User: My target is an XRE family transcriptional regulator from Bombilactobacillus bombi.

Target sequence: MTINQLLCKERKKQHLSVRKLAEIIQIKYDYFVSKSTLNYIEQPGKGIDAKLLFILIDYYQLDIVKIQNIFLAEKNKKNSHKE

Starting minibinder: SEEETVEQAFEFWEYLAEAALDTDDPIAMRMVYKWLRQRLELLKKQGADEKVIEEFEKMKEEFEKEVERFEKEEEEEEEEEEEKEG

Folding the sequences together gives this model.
């Protein structure tokens, strides 16, 4: 599972549209983010702005060690598939 | 590859700290600082190597100093603009 897929899963678990999530982030964190940006970062392999990623980790109350392990697992999978 | 990912973990955390500072946002800095503290406490409870713990403590202290510097600059701006202070 990639970080992008995890973020998508968490949003859907709360039954939030990307528009609603953008509204919550703007109100709670005083941070502007577009619907287009939120759609983009939930696609596999897409880069995520660091500030937005941190906000989402905090909002969803995600375990940062789990996030670290996802990044490390992605790195190791690429190395394992080079055969 | 071996399960010794300590060096990769340090690189990840250094990246987070640098990224937080680049945001110029105290909220992002406090989030990363909180996560650094949580990671350090976990390492201590699990009995991690003392050198690993020392390196994480050093990283945390350096990050804390940068956050404090940023917060002082913000405080100075607020003092200059407190015309409506009751």
């Amino acid at each position: 599972m990639t970080i992008n897929q995890l973020l998508c899963k968490e949003r859907k678990k709360q039954h939030l549209s990307v528009r609603k999530l953008a509204e919550i982030i703007q109100i709670k964190y005083d941070y502007f983010v577009s619907k287009s940006t939120l759609n983009y970062i939930e696609q596999p392999g897409k880069g995520i702005d660091a500030k937005l990623l941190f906000i989402l980790i905090d909002y969803y109350q995600l375990d940062i060690v789990k996030i670290q392990n996802i990044f490390l697992a992605e790195k190791n999978k690429k190395n394992s598939h080079k055969e | 590859s071996e399960e010794e990912t300590v060096e990769q973990a340090f690189e990840f955390w250094e990246y987070l700290a640098e990224a937080a500072l680049d945001t110029d946002d105290p909220i992002a800095m406090r989030m990363v600082y909180k996560w650094l503290r949580q990671r350090l406490e976990l390492l201590k409870k699990q009995g991690a190597d003392e050198k690993v713990i020392e390196e994480f403590e050093k990283m945390k202290e350096e990050f804390e100093k940068e956050v404090e510097r940023f917060e002082k600059e913000e405080e100075e701006e607020e003092e200059e603009e407190e015309e409506k202070e009751g």

Reply: Every structure and outcome here is a computed prediction, with no binding measurements behind it.

User: With W13→M + A19→M + P26→L + W35→F, would the binder hold the target more firmly?

Reply: No, less firmly, by prediction. In the binder's first helix, W13 touches the target's I64 and hydrogen-bonds to its Q68; methionine does neither. In the second helix, position 35 loses the target's F54 and I57, keeping only I64. Shrinking both tryptophans together may cost more than M19 gains by reaching the target's A50. The starting sequence remains the working design.

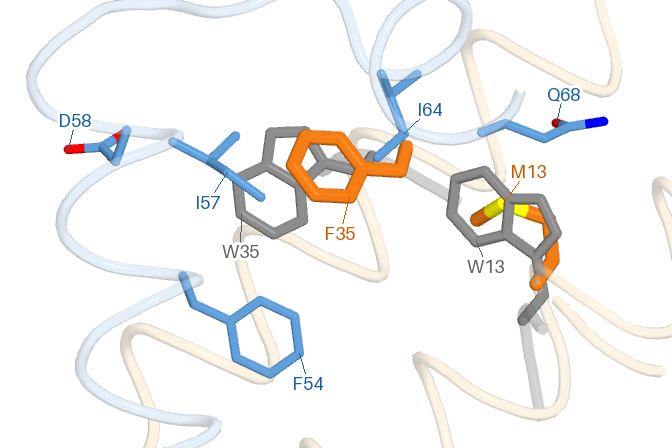
W35→F and W13→M near the target's F54, I57, I64 and Q68, with old side chains gray, new ones orange and target residues blue. In every panel, a dashed line is a polar contact in that particular model; only those that persist from model to model count as bonds in the text.

User: What would you expect from I27→L + M31→L?

Reply: Probably stronger binding. Both sit in the binder's second helix. I27 makes no lasting contact, whereas leucine reaches the target's Y29 and I55. L31 gives up Y29 but keeps the target's F54 and D58, and the binder's R39 now meets the target's V65. Broader hydrophobic coverage plausibly explains the gain. This becomes the working design.

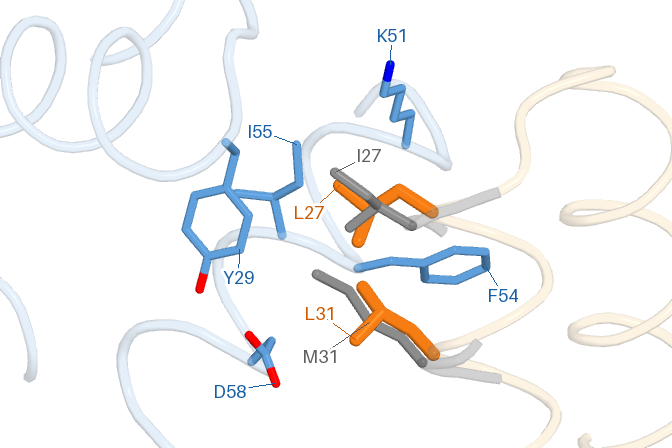
M31→L and I27→L beside the target's Y29, F54, I55 and D58.

User: Would F12→M + R39→W give me a better binder?

Reply: No, a worse one is predicted. The ring of F12, in the first helix, lies against the target's I64, I67, Q68 and F71, while methionine retains only Q68. W39 touches the target's V65 just as arginine does, so the bulk adds no new partner. Losing the ring seems the likelier cause.

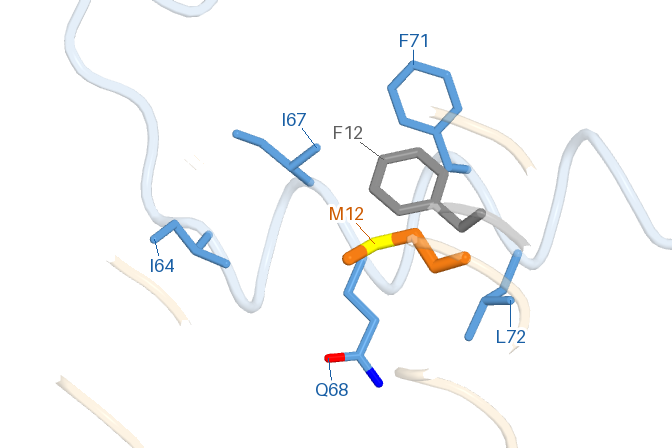
F12→M facing the target's I64, I67, Q68 and F71.

User: Would Q8→W + F12→V + A19→V + L27→M tighten the hold?

Reply: No, the predicted hold is far weaker. The binder cannot be placed reliably, so its new contacts are unknown. All four original residues touch the target: Q8 at L72, F12 around F71, A19 at F54, and L27 at Y29 and I55. Valine is small and suits helices poorly, which may contribute.

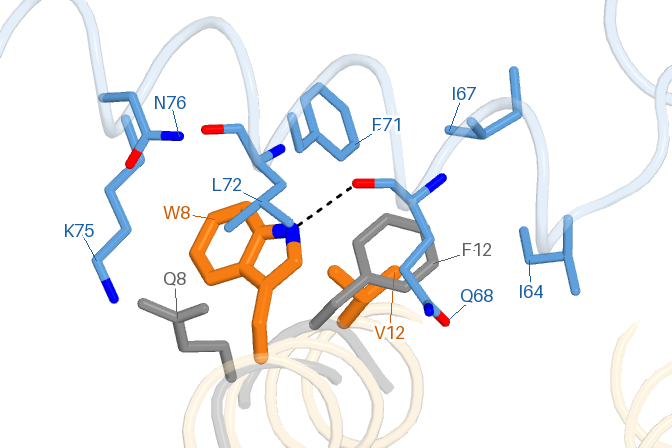
Q8→W and F12→V near the target's I67, Q68, F71 and L72.

User: What should I expect from A20→Y + D25→E?

Reply: Much weaker binding, most likely, again without a trustworthy arrangement of the complex. The binder's A20 only grazes the target's F54, and D25, in the loop between the first two helices, forms a salt bridge with the target's K51. Tyrosine might not fit, or glutamate might misplace the charge; this mutant cannot separate the two.

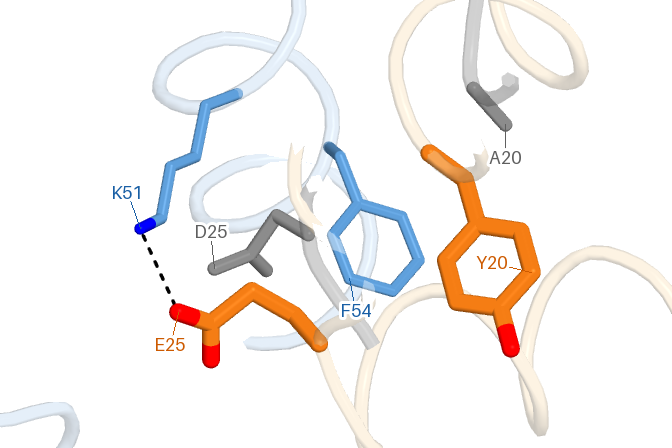
D25→E and A20→Y with the target's K51 and F54.

User: Is A9→Y + L16→F + D25→Y + R39→Y an improvement?

Reply: No, it is predicted to be worse. The rings do find partners: Y9 meets the target's Q68 and L72, and F16 trades the target's I64 for I57 and I67. But Y25 cannot form the salt bridge to the target's K51. The binder's K34 also loses its bridge to D58, and W13 its hydrogen bond to Q68. Extra aromatic surface apparently fails to repay those polar losses.

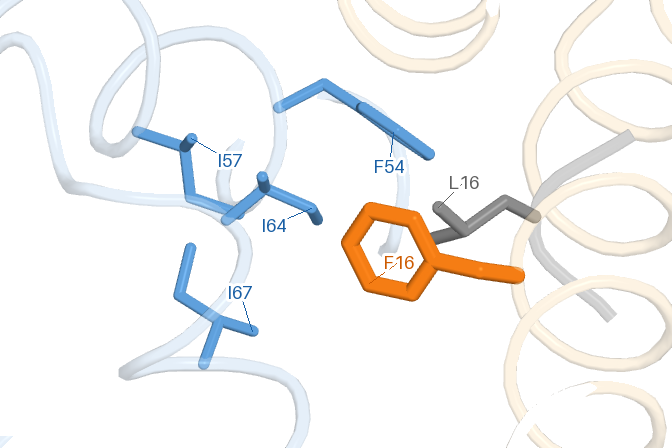
L16→F among the target's F54, I57, I64 and I67.

User: Would the binder grip more firmly with F12→M + R39→Y?

Reply: No, it is modelled as gripping less firmly. Y39 swaps the target's V65 for a hydrogen bond to Q68. M12 reaches the target's Q68 and F71 but misses I64 and I67. Both F12→M mutants fare worse, which suggests the ring matters, although both also replace R39.

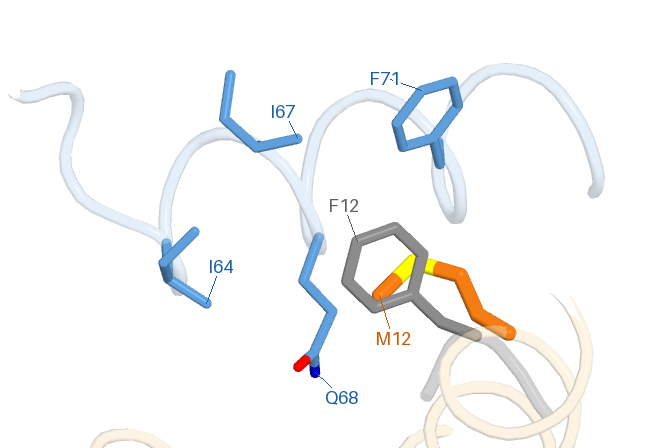
F12→M beside the target's I64, I67, Q68 and F71.

User: What do you expect of A19→M + Y33→L + W35→F + G86→Q?

Reply: Stronger binding, probably. M19 adds the target's A50 to F54. This time F35 keeps the target's F54, I57 and I64 and adds D58, while the binder's R39 hydrogen-bonds to Q68. F12 loses some contact, and positions 33 and 86 stay off the interface. The smaller ring may let the second helix sit closer. A19→M and W35→F also appear in the weaker first mutant, so context seems to matter. All four enter the working design.

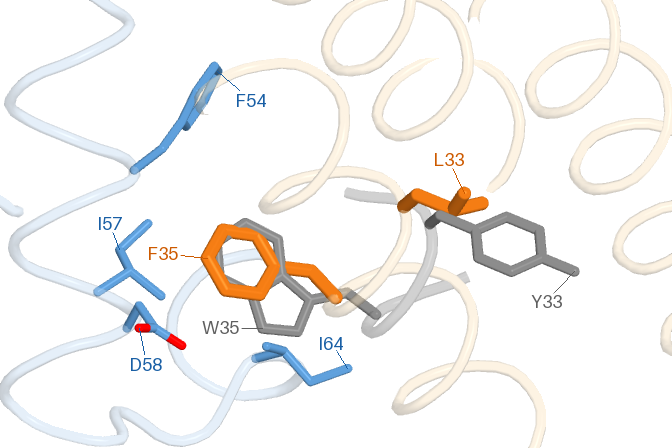
W35→F and Y33→L, with the target's F54, I57, D58 and I64.

User: Would ordering D25→E + L42→K get me a better binder?

Reply: No, a worse one, by prediction. E25 keeps the salt bridge to the target's K51. The binder's L42 rests against the target's I64, whereas lysine makes no lasting contact, and R39 loses its hydrogen bond to Q68. A charge may be unwelcome beside that hydrophobic spot, though glutamate's extra length could also count.

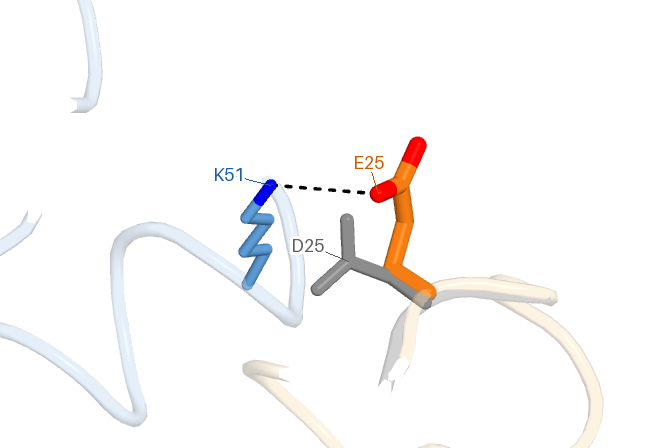
D25→E opposite the target's K51.

User: Would A9→T + F12→H make the hold firmer?

Reply: No, it is predicted to be far looser. H12 leaves the target's F71, touching L72 and making a backbone hydrogen bond with Q68. T9 loses alanine's faint contacts, and the binder's E11 loses a salt bridge to the target's K75. Histidine is a ring too, but probably too polar for this hydrophobic patch.

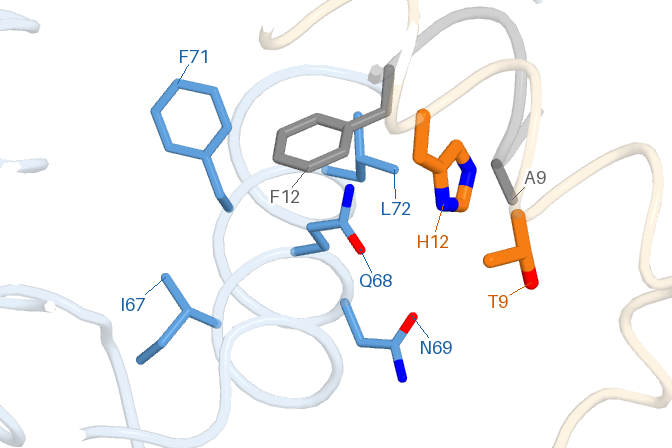
F12→H and A9→T near the target's Q68, F71 and L72.

User: What is the expectation for Q38→K + K60→R?

Reply: Stronger binding is expected. Q38, in the second helix, brushes the target's I64, and lysine brushes Q61 as well. Position 60, in the third helix, stays clear of the target. Such small contact changes do not explain the gain. Both mutations join the working design.

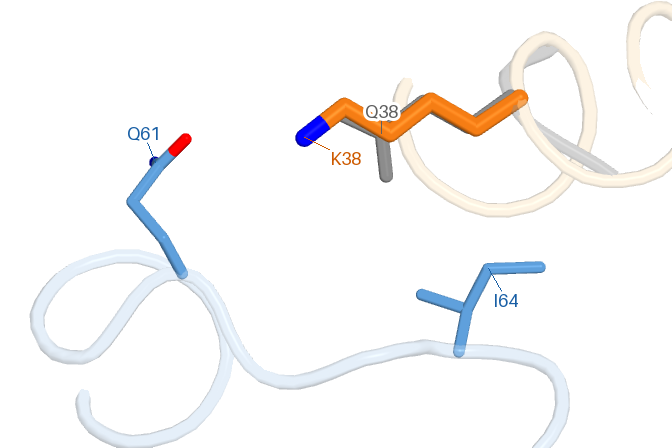
Q38→K near the target's Q61 and I64.

User: Does Y15→M + L42→G make a better binder?

Reply: No, an equivalent one is predicted. In the first helix, M15 reaches the target's F71, with which tyrosine makes no lasting contact. G42 abandons the target's I64, and the binder's R39 loses its hydrogen bond to Q68. Gain and loss may cancel, so the working design stays unchanged.

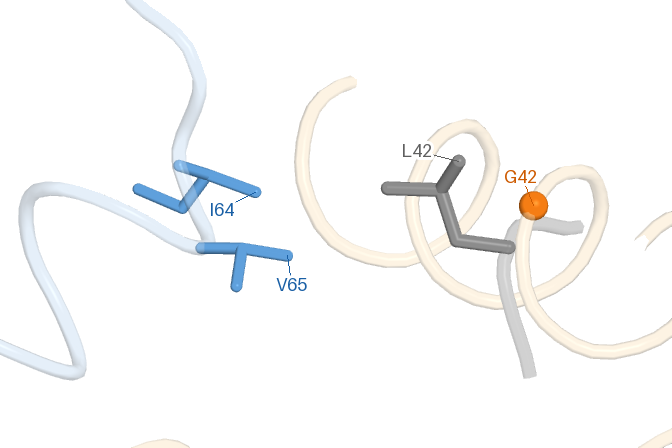
L42→G beside the target's I64 and V65.

User: Would W13→M + Y15→M + P26→L + E78→T hold the target more firmly?

Reply: Yes, more firmly, by prediction. M15 again meets the target's F71, now with L42 retained, and the binder's F12 regains the target's I67. M13 merely skims the target's I64 and gives up the hydrogen bond to Q68, which therefore looks dispensable here. L26 and T78 stay off the interface. Better coverage around F71 may be the reason, though no mutation is tested alone. This is the new working design.

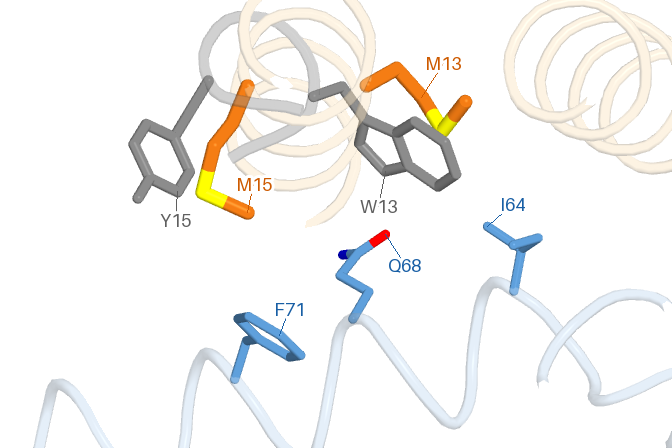
W13→M and Y15→M with the target's I64, Q68 and F71.

User: What would you expect with E14→R + E79→G?

Reply: Roughly unchanged binding, probably. Neither position, in the first and third helices respectively, contacts the target before or after. The binder's L16 and R39 pick up the target's I64 without evident benefit, and the working design stands.

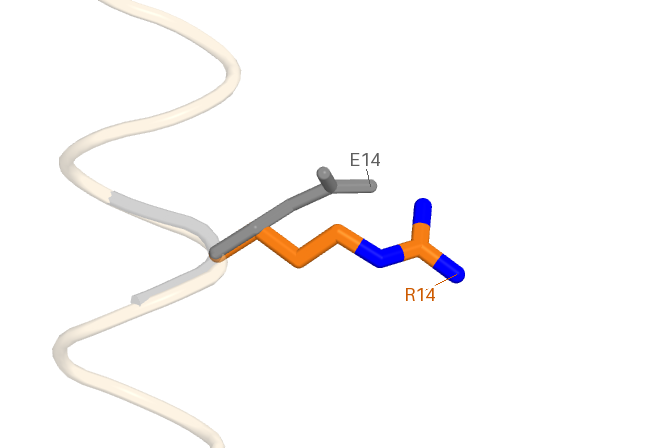
E14→R, with no target residue near enough to be drawn.

User: Would F12→T + L31→E be a better binder to order?

Reply: No, it is predicted to be far worse. T12 hydrogen-bonds to the target's Q68 and touches L72, but loses I64, I67 and F71. E31 loses the target's I55 and puts a negative charge beside its D58. Stripping two hydrophobic anchors while adding likely repulsion would account for the drop.

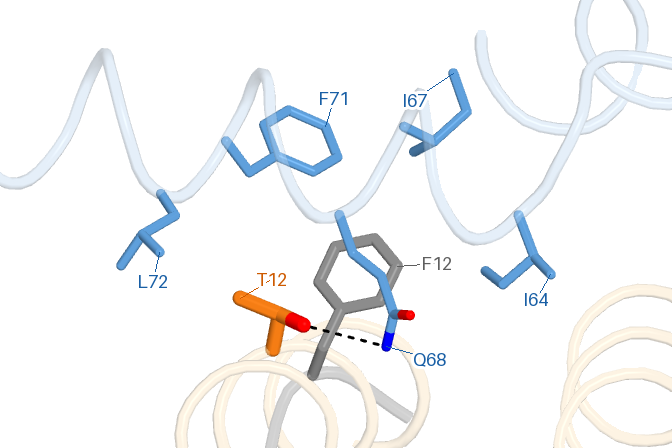
F12→T facing the target's I64, I67, Q68 and F71.

User: Would the grip be firmer with L16→M + M19→L + L31→Q + F35→W?

Reply: No, far less firm in the prediction. M16 and L19 both touch the target's F54, and W35 keeps F54, I57 and I64. But Q31 makes only glancing contacts and loses the target's I55, while the binder's L27 and A28 come away from K51. Glutamine is uncharged, so this hints that position 31 needs hydrophobicity as well as freedom from repulsion, though the other mutations may contribute.

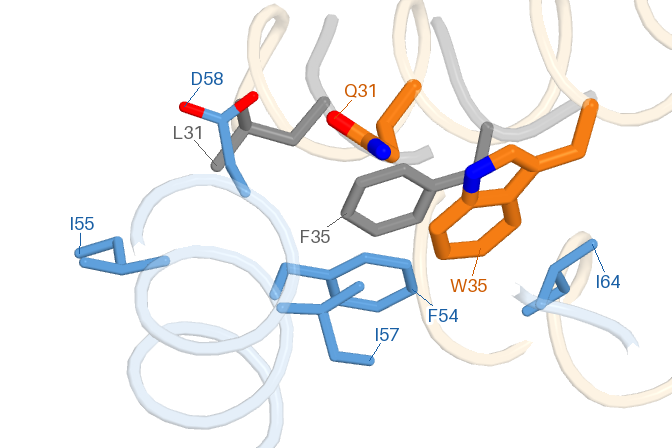
F35→W and L31→Q against the target's F54, I55, I57, D58 and I64.

User: Which design is best overall, and what does this target want?

Reply: The best is the working design completed by W13→M + Y15→M + P26→L + E78→T. It is predicted to bind far better than the start, with a confidently modelled interface.

Final sequence: SEEETVEQAFEFMEMLAEMALDTDDLLAMRLVLKFLRKRLELLKKQGADEKVIEEFEKMREEFEKEVERFEKEEEEETEEEEEKEQ

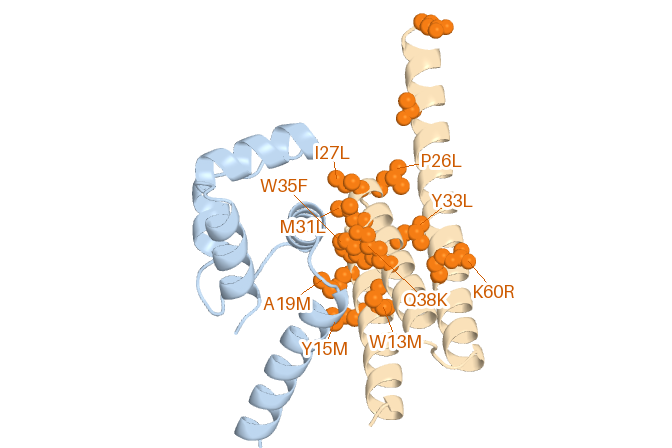
The whole final complex, with the target pale blue, the binder pale orange and side chains that differ from the start as orange spheres.

The predictions favor hydrophobic coverage of two neighboring patches on the target's helices. Over the target's I64, I67, Q68 and F71, they favor phenylalanine at binder position 12, supported by methionine at 15. Around the target's F54, I55 and I57, they favor leucines at binder positions 27 and 31 and phenylalanine at 35, with M19, A28 and V32 alongside.

At the edges, they favor keeping two salt bridges, from the binder's D25 to the target's K51 and from its K34 to the target's D58, and keeping R39 against the target's V65.

They argue against replacing F12 with something smaller or more polar, putting a polar or acidic residue at 31, and adding bulky aromatics at the expense of salt bridges. Every mutant changes several positions, so these preferences are inferences from combinations.